Editing a minibinder against a Glycomyces NUDIX hydrolase

Target, NUDIX hydrolase from Glycomyces: MTLQRHFTASVCVFNDEGAMLLVHHRKLDLWLYPGGHIDPNEAPDEAAKREVFEETGIEVEIIAESLPPYANVTALIPPWRIIEVATEDKHIGSHHHIDFVYVARVAHPGATRGSGQFTVAEDEIVDCRWVPIDRFEDYKTPSVLPELAADAADWADRVQRSNPTFNQ

Starting binder, 73 residues: MKTYNLEDEEELLALLEYVADRNKSLRKIYKKYRKEGKSGKEIARVFYESVVETGEKNPFIYNAVTYMFDVAQ

Computed backbone of the complex, before any changes:
């Protein structure tokens, strides 16, 4: 059998205090950023928002540079990074995730107010926390996570400064 | 995945109970106000006041409670 690769979307979500959203992965006993497999017929940016919402109940606005419009195409939100991560599953063994990593902030509550609907995962609500990056040492995290999170926060700050919202 | 229509009283109460099962203070509030016959909107308001006053740290609890309160207005 050749190496299996699965497509996933993940999100570094920051609140107004600059803390990042971590979820507890029970099987690995690790705190990670939220994410999961991209569903059939689902765009990666849609999967990112869906996974965060399903796992944590948090609605997000993805941070990205504006793309110019093109006729007859819909521009999707590009990820901040695309990375390949080795992982382990008890049924299929060692395999890789091609992970589309987004950076986001908490969406304004009014962005979804018109729907009047709230969705939760039926089977599981994950344990989650807002964690300041300098407090990641209080949690069991992958060793790369503090550096990755700092890079994501710095990138988000640069993008948001270069695209202020005061007249748009 | 389960979707609650927060404009429906029974569905609002179901989500309030779901949230209450995950937070001891909110469960006490839920039980008390249900016995008193309070509406889902009234309970959502009290949940909101509680999470703001206590500085609720669970992101899901805080988000769900604030959204239910926003819709209940």
């Amino acid at each position: 059998m050749t190496l299996q690769r699965h497509f996933t979307a993940s999100v570094c979500v920051f609140n107004d205090e600059g803390a990042m959203l971590l979820v507890h992965h029970r099987k690995l006993d690790l705190w990670l950023y939220p994410g999961g497999h991209i569903d059939p017929n689902e765009a990666p940016d849609e999967a990112a928002k869906r996974e965060v919402f399903e796992e944590t109940g948090i609605e997000v606005e993805i941070i990205a540079e504006s793309l110019p419009p093109y006729a007859n195409v819909t521009a999707l939100i590009p990820p901040w990074r695309i990375i390949e991560v080795a992982t382990e599953d008890k049924h299929i063994g060692s395999h890789h995730h091609i992970d589309f990593v987004y950076v986001a902030r908490v969406a304004h509550p009014g962005a979804t107010r018109g729907s009047g609907q709230f969705t939760v995962a039926e089977d599981e609500i994950v344990d989650c926390r807002w964690v300041p990056i300098d407090r990641f040492e209080d949690y069991k995290t992958p060793s790369v996570l503090p550096e990755l999170a700092a890079d994501a926060a710095d990138w988000a700050d640069r993008v948001q400064r270069s695209n202020p919202t005061f007249n748009q | 995945m389960k979707t609650y229509n927060l404009e429906d009283e029974e569905e609002l109460l179901a989500l309030l109970e779901y949230v209450a099962d995950r937070n001891k203070s909110l469960r006490k509030i839920y039980k008390k106000y249900r016995k008193e016959g309070k509406s889902g909107k009234e309970i959502a308001r009290v949940f909101y006041e509680s999470v703001v006053e206590t500085g609720e740290k669970n992101p899901f609890i805080y988000n769900a409670v604030t959204y239910m309160f926003d819709v209940a207005q």

All structures and binding outcomes here are computed predictions, not measurements.

Round 1. Honestly, the N5D mutant looks like a wash for predicted binding. Asparagine and aspartate alike only graze target Gly116 and Gln117, so the added charge seems to matter little. New polar contacts appear elsewhere, but the starting design remains the incumbent.

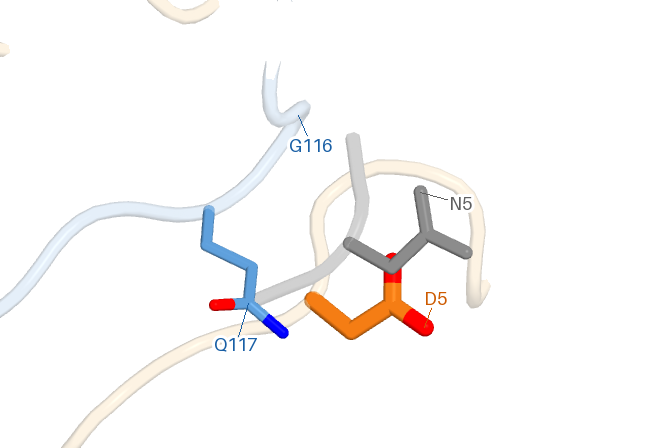
N5D beside target Gly116 and Gln117, with the old side chain gray, the new one orange and target residues blue. In every panel, a dashed line is a polar contact in that particular model; only those that persist from model to model count as bonds in the text.

Round 2. Predicted effect on affinity, L15Y: strongly detrimental. Binder Leu15, in the first helix, rests against target Phe118, while the mutant cannot be placed reliably. Tyrosine's hydroxyl may suit this greasy spot poorly. The incumbent stays.

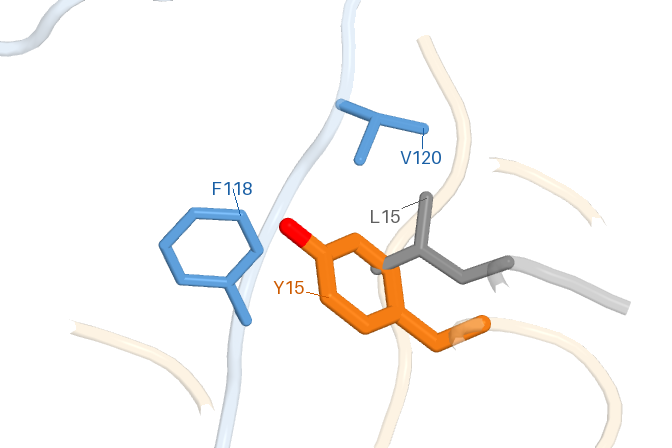
L15Y with target Phe118 and Val120.

Round 3. Predicted annotation for E7H/P59D/Y67M: sharply affinity-reducing. In the incumbent, Glu7 skims target Gly116, Pro59 nestles against target Leu21 and Cys128 through Trp130, and Tyr67 hydrogen-bonds to the target's Gln117 backbone. No dependable pose emerges. Burying aspartate or losing tyrosine could each be costly, and all three edits are dropped.

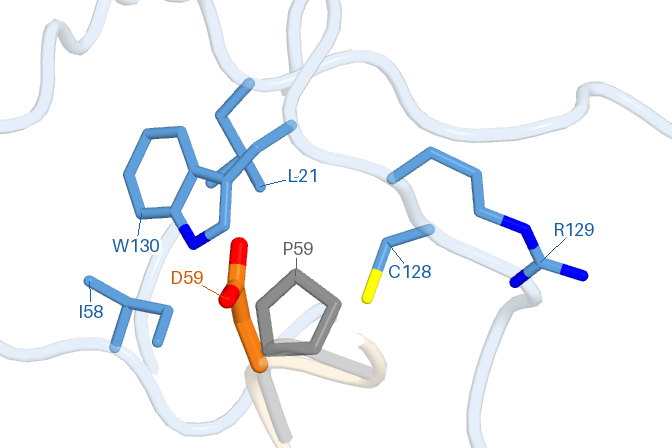
P59D overlaid on the incumbent's pose, with target Leu21, Ile58, Cys128, Arg129 and Trp130.

Round 4. For K57E/P59V, the model expects binding to rise. The binder's loop residue Lys57 has no lasting contact, whereas glutamate forms a salt bridge with target Arg129. Val59, in the fourth helix, keeps proline's neighbors, adds target Ile58 and hydrogen-bonds backbone to backbone with target Cys128, plausibly through the amide hydrogen proline lacks. Binder Arg22 also pairs with target Asp123. Either edit could be responsible, and both enter the incumbent.

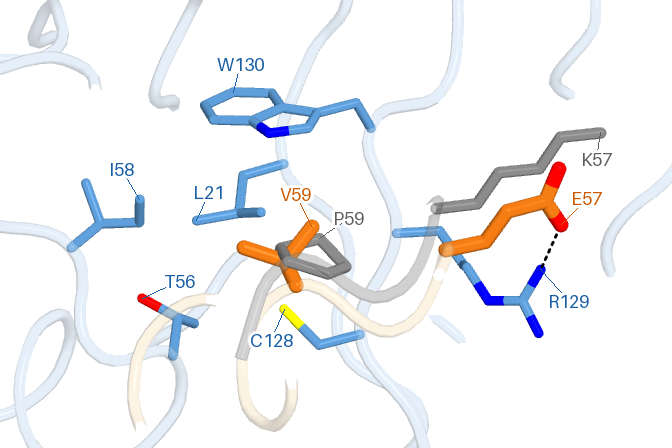
K57E/P59V with target Leu21, Ile58, Cys128, Arg129 and Trp130.

Round 5. Were the binder to take on M1Y/L6K, the predicted result would be a large loss of binding. Binder Met1 lies against target Glu54 and Thr119. Binder Leu6 covers target Phe118 and makes a backbone hydrogen bond with target Gly116. The mutant has no trustworthy pose, perhaps because lysine puts charge on a hydrophobic patch. Neither edit is kept.

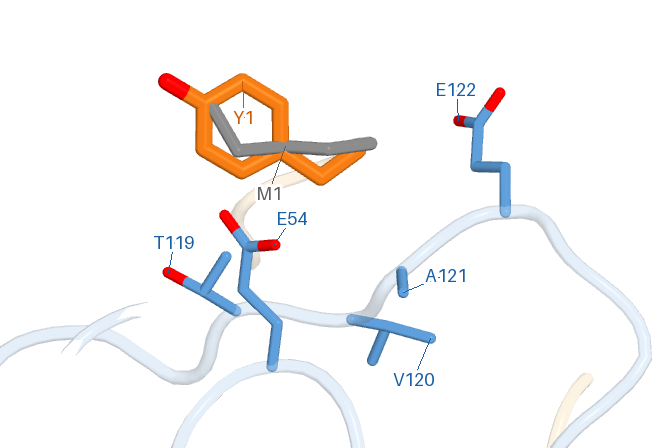
M1Y with target Glu54, Thr119 and Glu122.

Round 6. Honestly, the K2Y/A64Q mutant looks like a big step backward in predicted binding. Lys2, in the binder's strand, pairs its backbone with target Val120, and binder Ala64 touches target Phe118. The mutant's placement is uncertain. Glutamine may crowd that ring, though K2Y could contribute too. The incumbent holds.

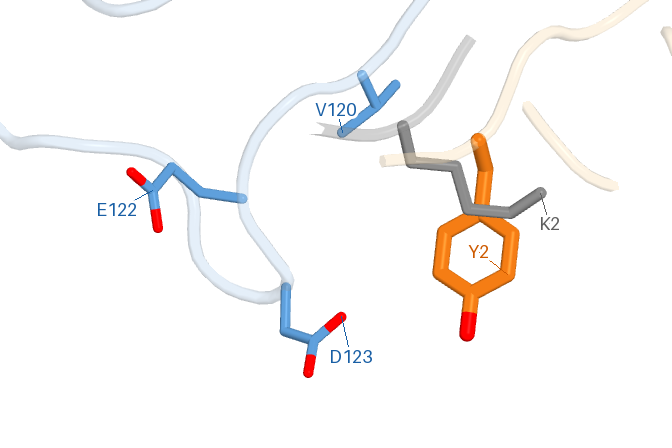
K2Y with target Val120, Glu122 and Asp123.

Round 7. Predicted effect on affinity, E57Y/N58T/D70N: severely detrimental. In the incumbent, Glu57 pairs with target Arg129, Asn58 hydrogen-bonds to target Asp127, and Asp70 brushes target Arg113. No credible complex results. Removing acidic groups near target arginines is a possible cause, and the edits are discarded.

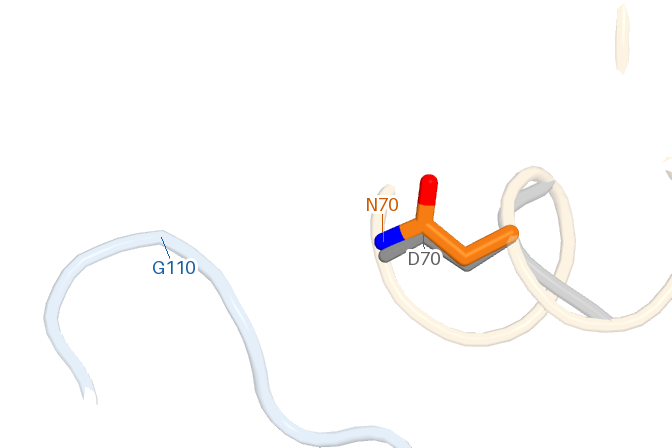
D70N overlaid on the incumbent's pose, with target Gly110.

Round 8. Predicted annotation for T3I/A64L/Y67L: strongly affinity-reducing. Binder Ile3 still meets target Gln117 but lacks threonine's hydrogen bond to target Thr119. Both new leucines touch target Phe118, yet Leu67 gives up tyrosine's bond to the target's Gln117 backbone, and binder Leu6 loses contact with Phe118. Extra hydrophobic bulk apparently cannot replace these interactions. The incumbent stands.

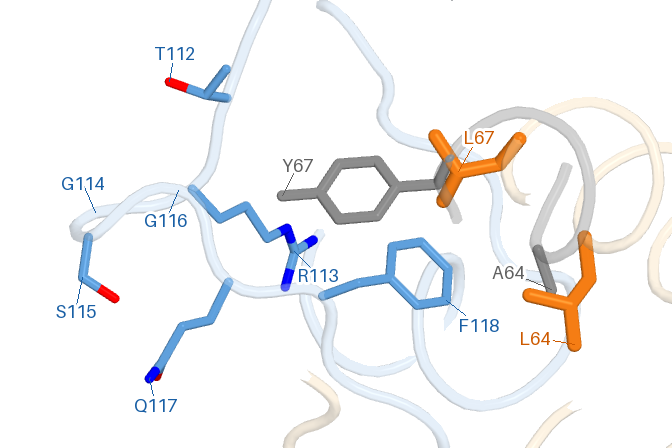
A64L/Y67L with target Arg113, Gln117 and Phe118.

Round 9. For L15P/Y18R/Y67A, the model expects binding to fall steeply. The binder's Leu15 and Tyr67 contact target Phe118, and its Tyr18 leans on target Val120. The variant finds no convincing pose. Proline may disrupt the first helix, while arginine adds charge and alanine removes a ring. None is retained.

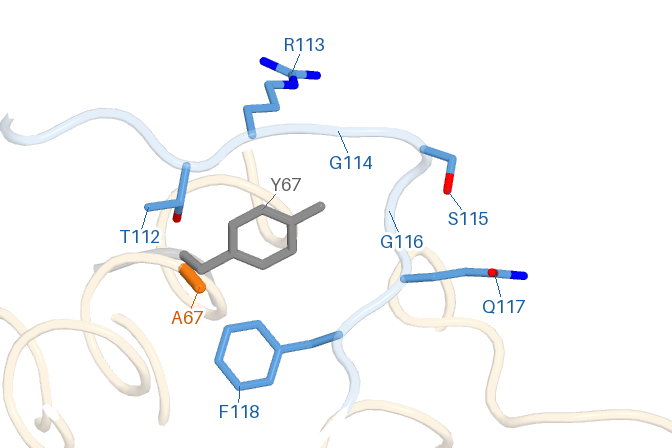
Y67A overlaid on the incumbent's pose, with target Arg113, Gln117 and Phe118.

Round 10. Were the binder to take on E57R/F60R, the expected result would be a loss of binding. Binder Arg57 hydrogen-bonds to target Tyr139 but brings like charge near target Arg129, replacing the salt bridge. Binder Arg60 reaches the backbone of target Ala121 and Ile125, abandoning phenylalanine's contact with target Phe118 and Val120. The new bonds seem poor compensation, and the incumbent stays.

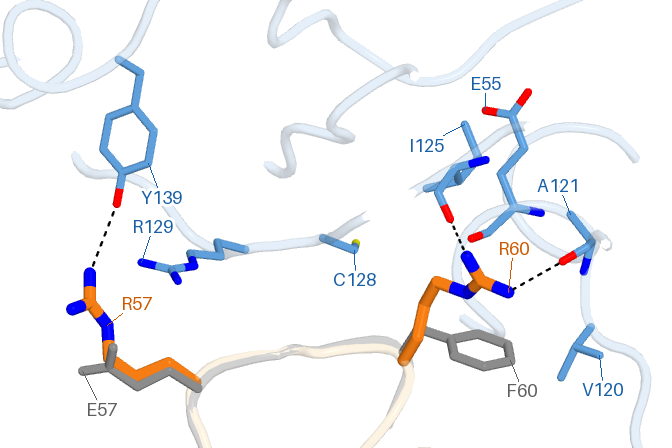
E57R/F60R with target Val120, Ala121, Ile125, Arg129 and Tyr139.

Round 11. Honestly, the E57S/V59P/Y67F mutant looks like a major step backward for modelled affinity. Binder Ser57 loses the salt bridge to target Arg129, and binder Pro59 loses the backbone bond to target Cys128. Binder Phe67 still contacts target Phe118 but has no hydroxyl to offer the Gln117 backbone. Any of these losses could matter. The incumbent is unchanged.

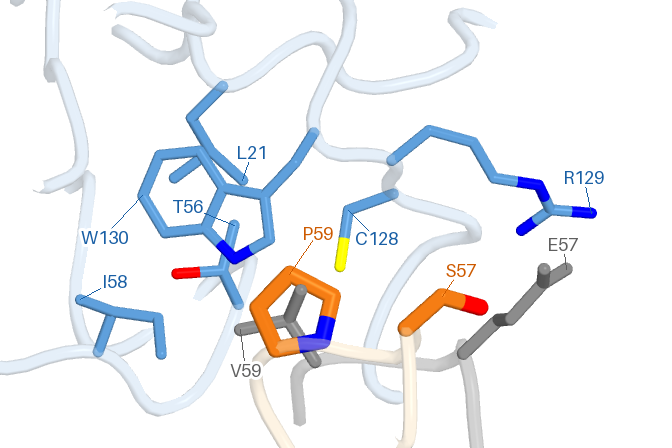
E57S/V59P with target Leu21, Cys128, Arg129 and Trp130.

Round 12. Predicted effect on affinity, E7R/E57D/N58R: heavily detrimental. Binder Arg7 only skims the target's loop, and binder Asp57 preserves the salt bridge with target Arg129. Binder Arg58 trades asparagine's bond to target Asp127 for a place against Arg129, possibly an awkward meeting of positive charges. Binder Phe60 also leaves target Thr56. These edits are set aside.

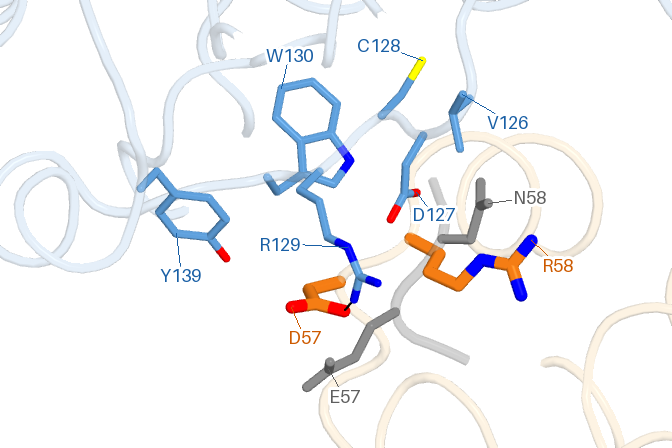
E57D/N58R with target Asp127, Arg129 and Trp130.

Round 13. Predicted annotation for M1R: affinity-enhancing. At the binder's N-terminus, arginine keeps methionine's contacts with target Glu54 and Thr119 and adds salt bridges to target Asp39 and Glu54. These presumably outweigh the like charge of nearby target Arg50. The edit joins the incumbent.

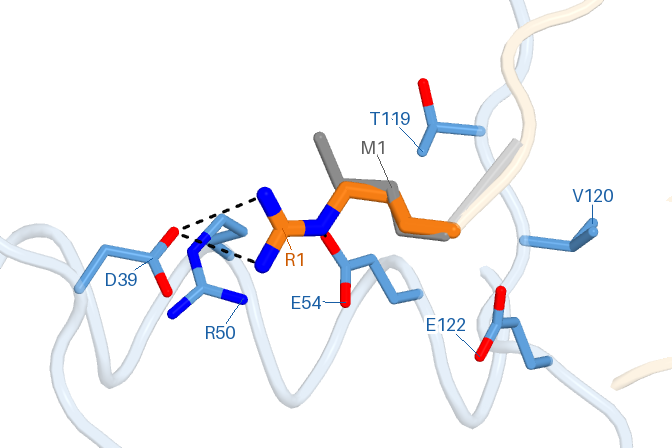
M1R with target Asp39, Arg50, Glu54 and Thr119.

Round 14. For Y18H, the model expects binding to hold. Histidine sits against target Val120 as tyrosine does, suggesting that either ring serves. Binder Arg22 loses its salt bridge to target Asp123 at no evident cost. The incumbent keeps Tyr18.

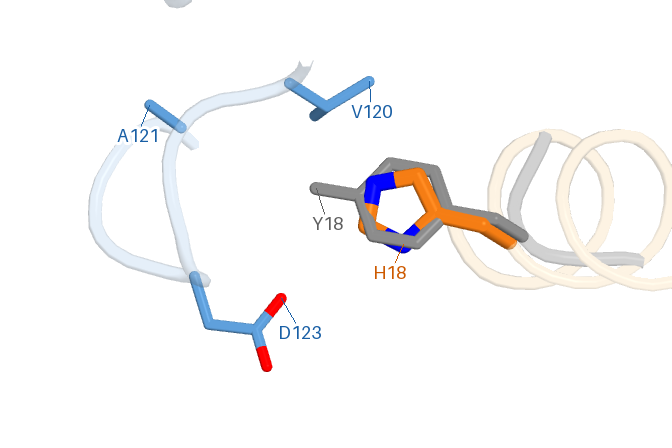
Y18H with target Val120, Ala121 and Asp123.

Round 15. Were the binder to take on L6K/Y67F, the computed result would be a large loss of binding. The binder's Leu6 and Tyr67 both touch target Phe118, with Tyr67 also bonding to the Gln117 backbone, and the mutant cannot be positioned with confidence. Both edits appear in earlier poorly scoring variants, but neither is tested alone. The incumbent remains.

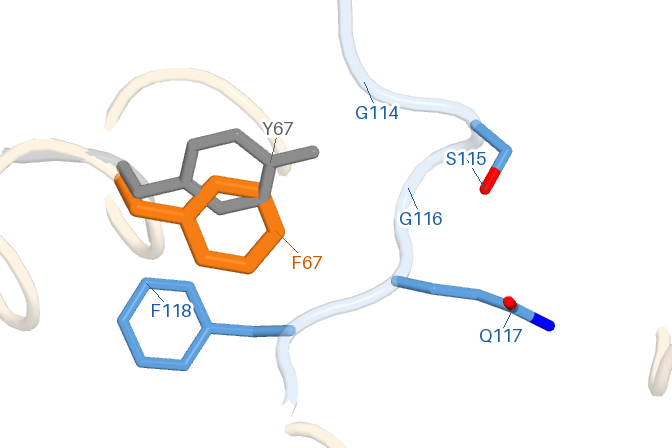
Y67F overlaid on the incumbent's pose, with target Gly116, Gln117 and Phe118.

Round 16. Honestly, the L15F/Y18H/T66K mutant looks like an improvement in predicted binding. Binder Phe15 extends leucine's contact with target Phe118 to Val120, while binder His18 only brushes target Val120 and Asp123. Neither threonine nor lysine at binder position 66 makes a persistent contact. Phenylalanine is a plausible contributor, offering a ring without the hydroxyl of round 2, but is not isolated. All three edits are carried forward.

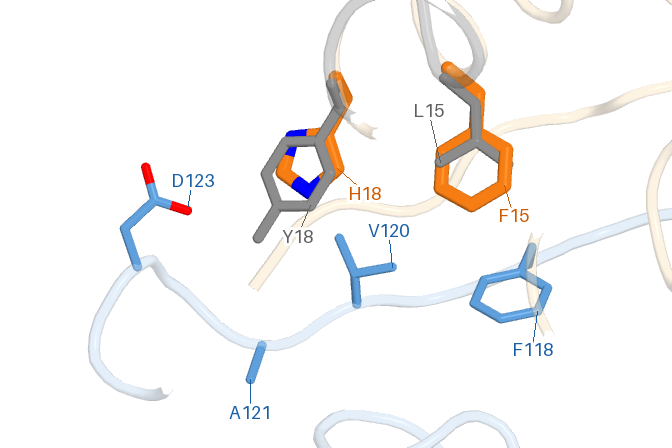
L15F/Y18H with target Phe118, Val120 and Asp123.

The best design carries M1R/L15F/Y18H/K57E/P59V/T66K and is predicted to bind far better than the start, with a confidently modelled interface.

Final binder: RKTYNLEDEEELLAFLEHVADRNKSLRKIYKKYRKEGKSGKEIARVFYESVVETGEENVFIYNAVKYMFDVAQ

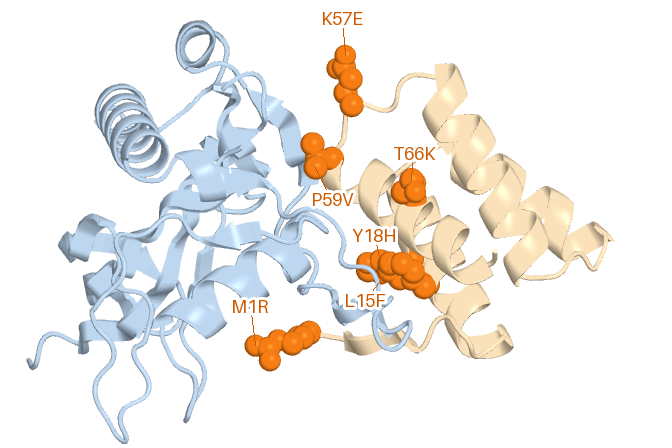
The final complex, with the target pale blue, the binder pale orange and side chains that differ from the start as orange spheres.

The predictions favor a binder that pairs its backbone with target Gly116, Phe118 and Val120 through positions 6, 4 and 2, with binder Thr3 hydrogen-bonding to target Thr119. Around target Phe118, they favor nonpolar binder side chains: Leu6, Phe15, Phe60 and a small Ala64. Binder Tyr67 adds a ring and a bond to the target's Gln117 backbone. Every variant replacing it fares far worse, though always with other edits.

At the edges, the predictions favor binder Arg1 facing target Asp39 and Glu54, binder Glu57 facing target Arg129, and binder Asn58 bonding to target Asp127. Binder position 59 suits a compact hydrophobic residue whose backbone can bond to target Cys128. They argue against tyrosine at binder position 15 and, less firmly because the edits come in groups, against charge at 6, 59 or 60 and positive side chains beside target Arg129.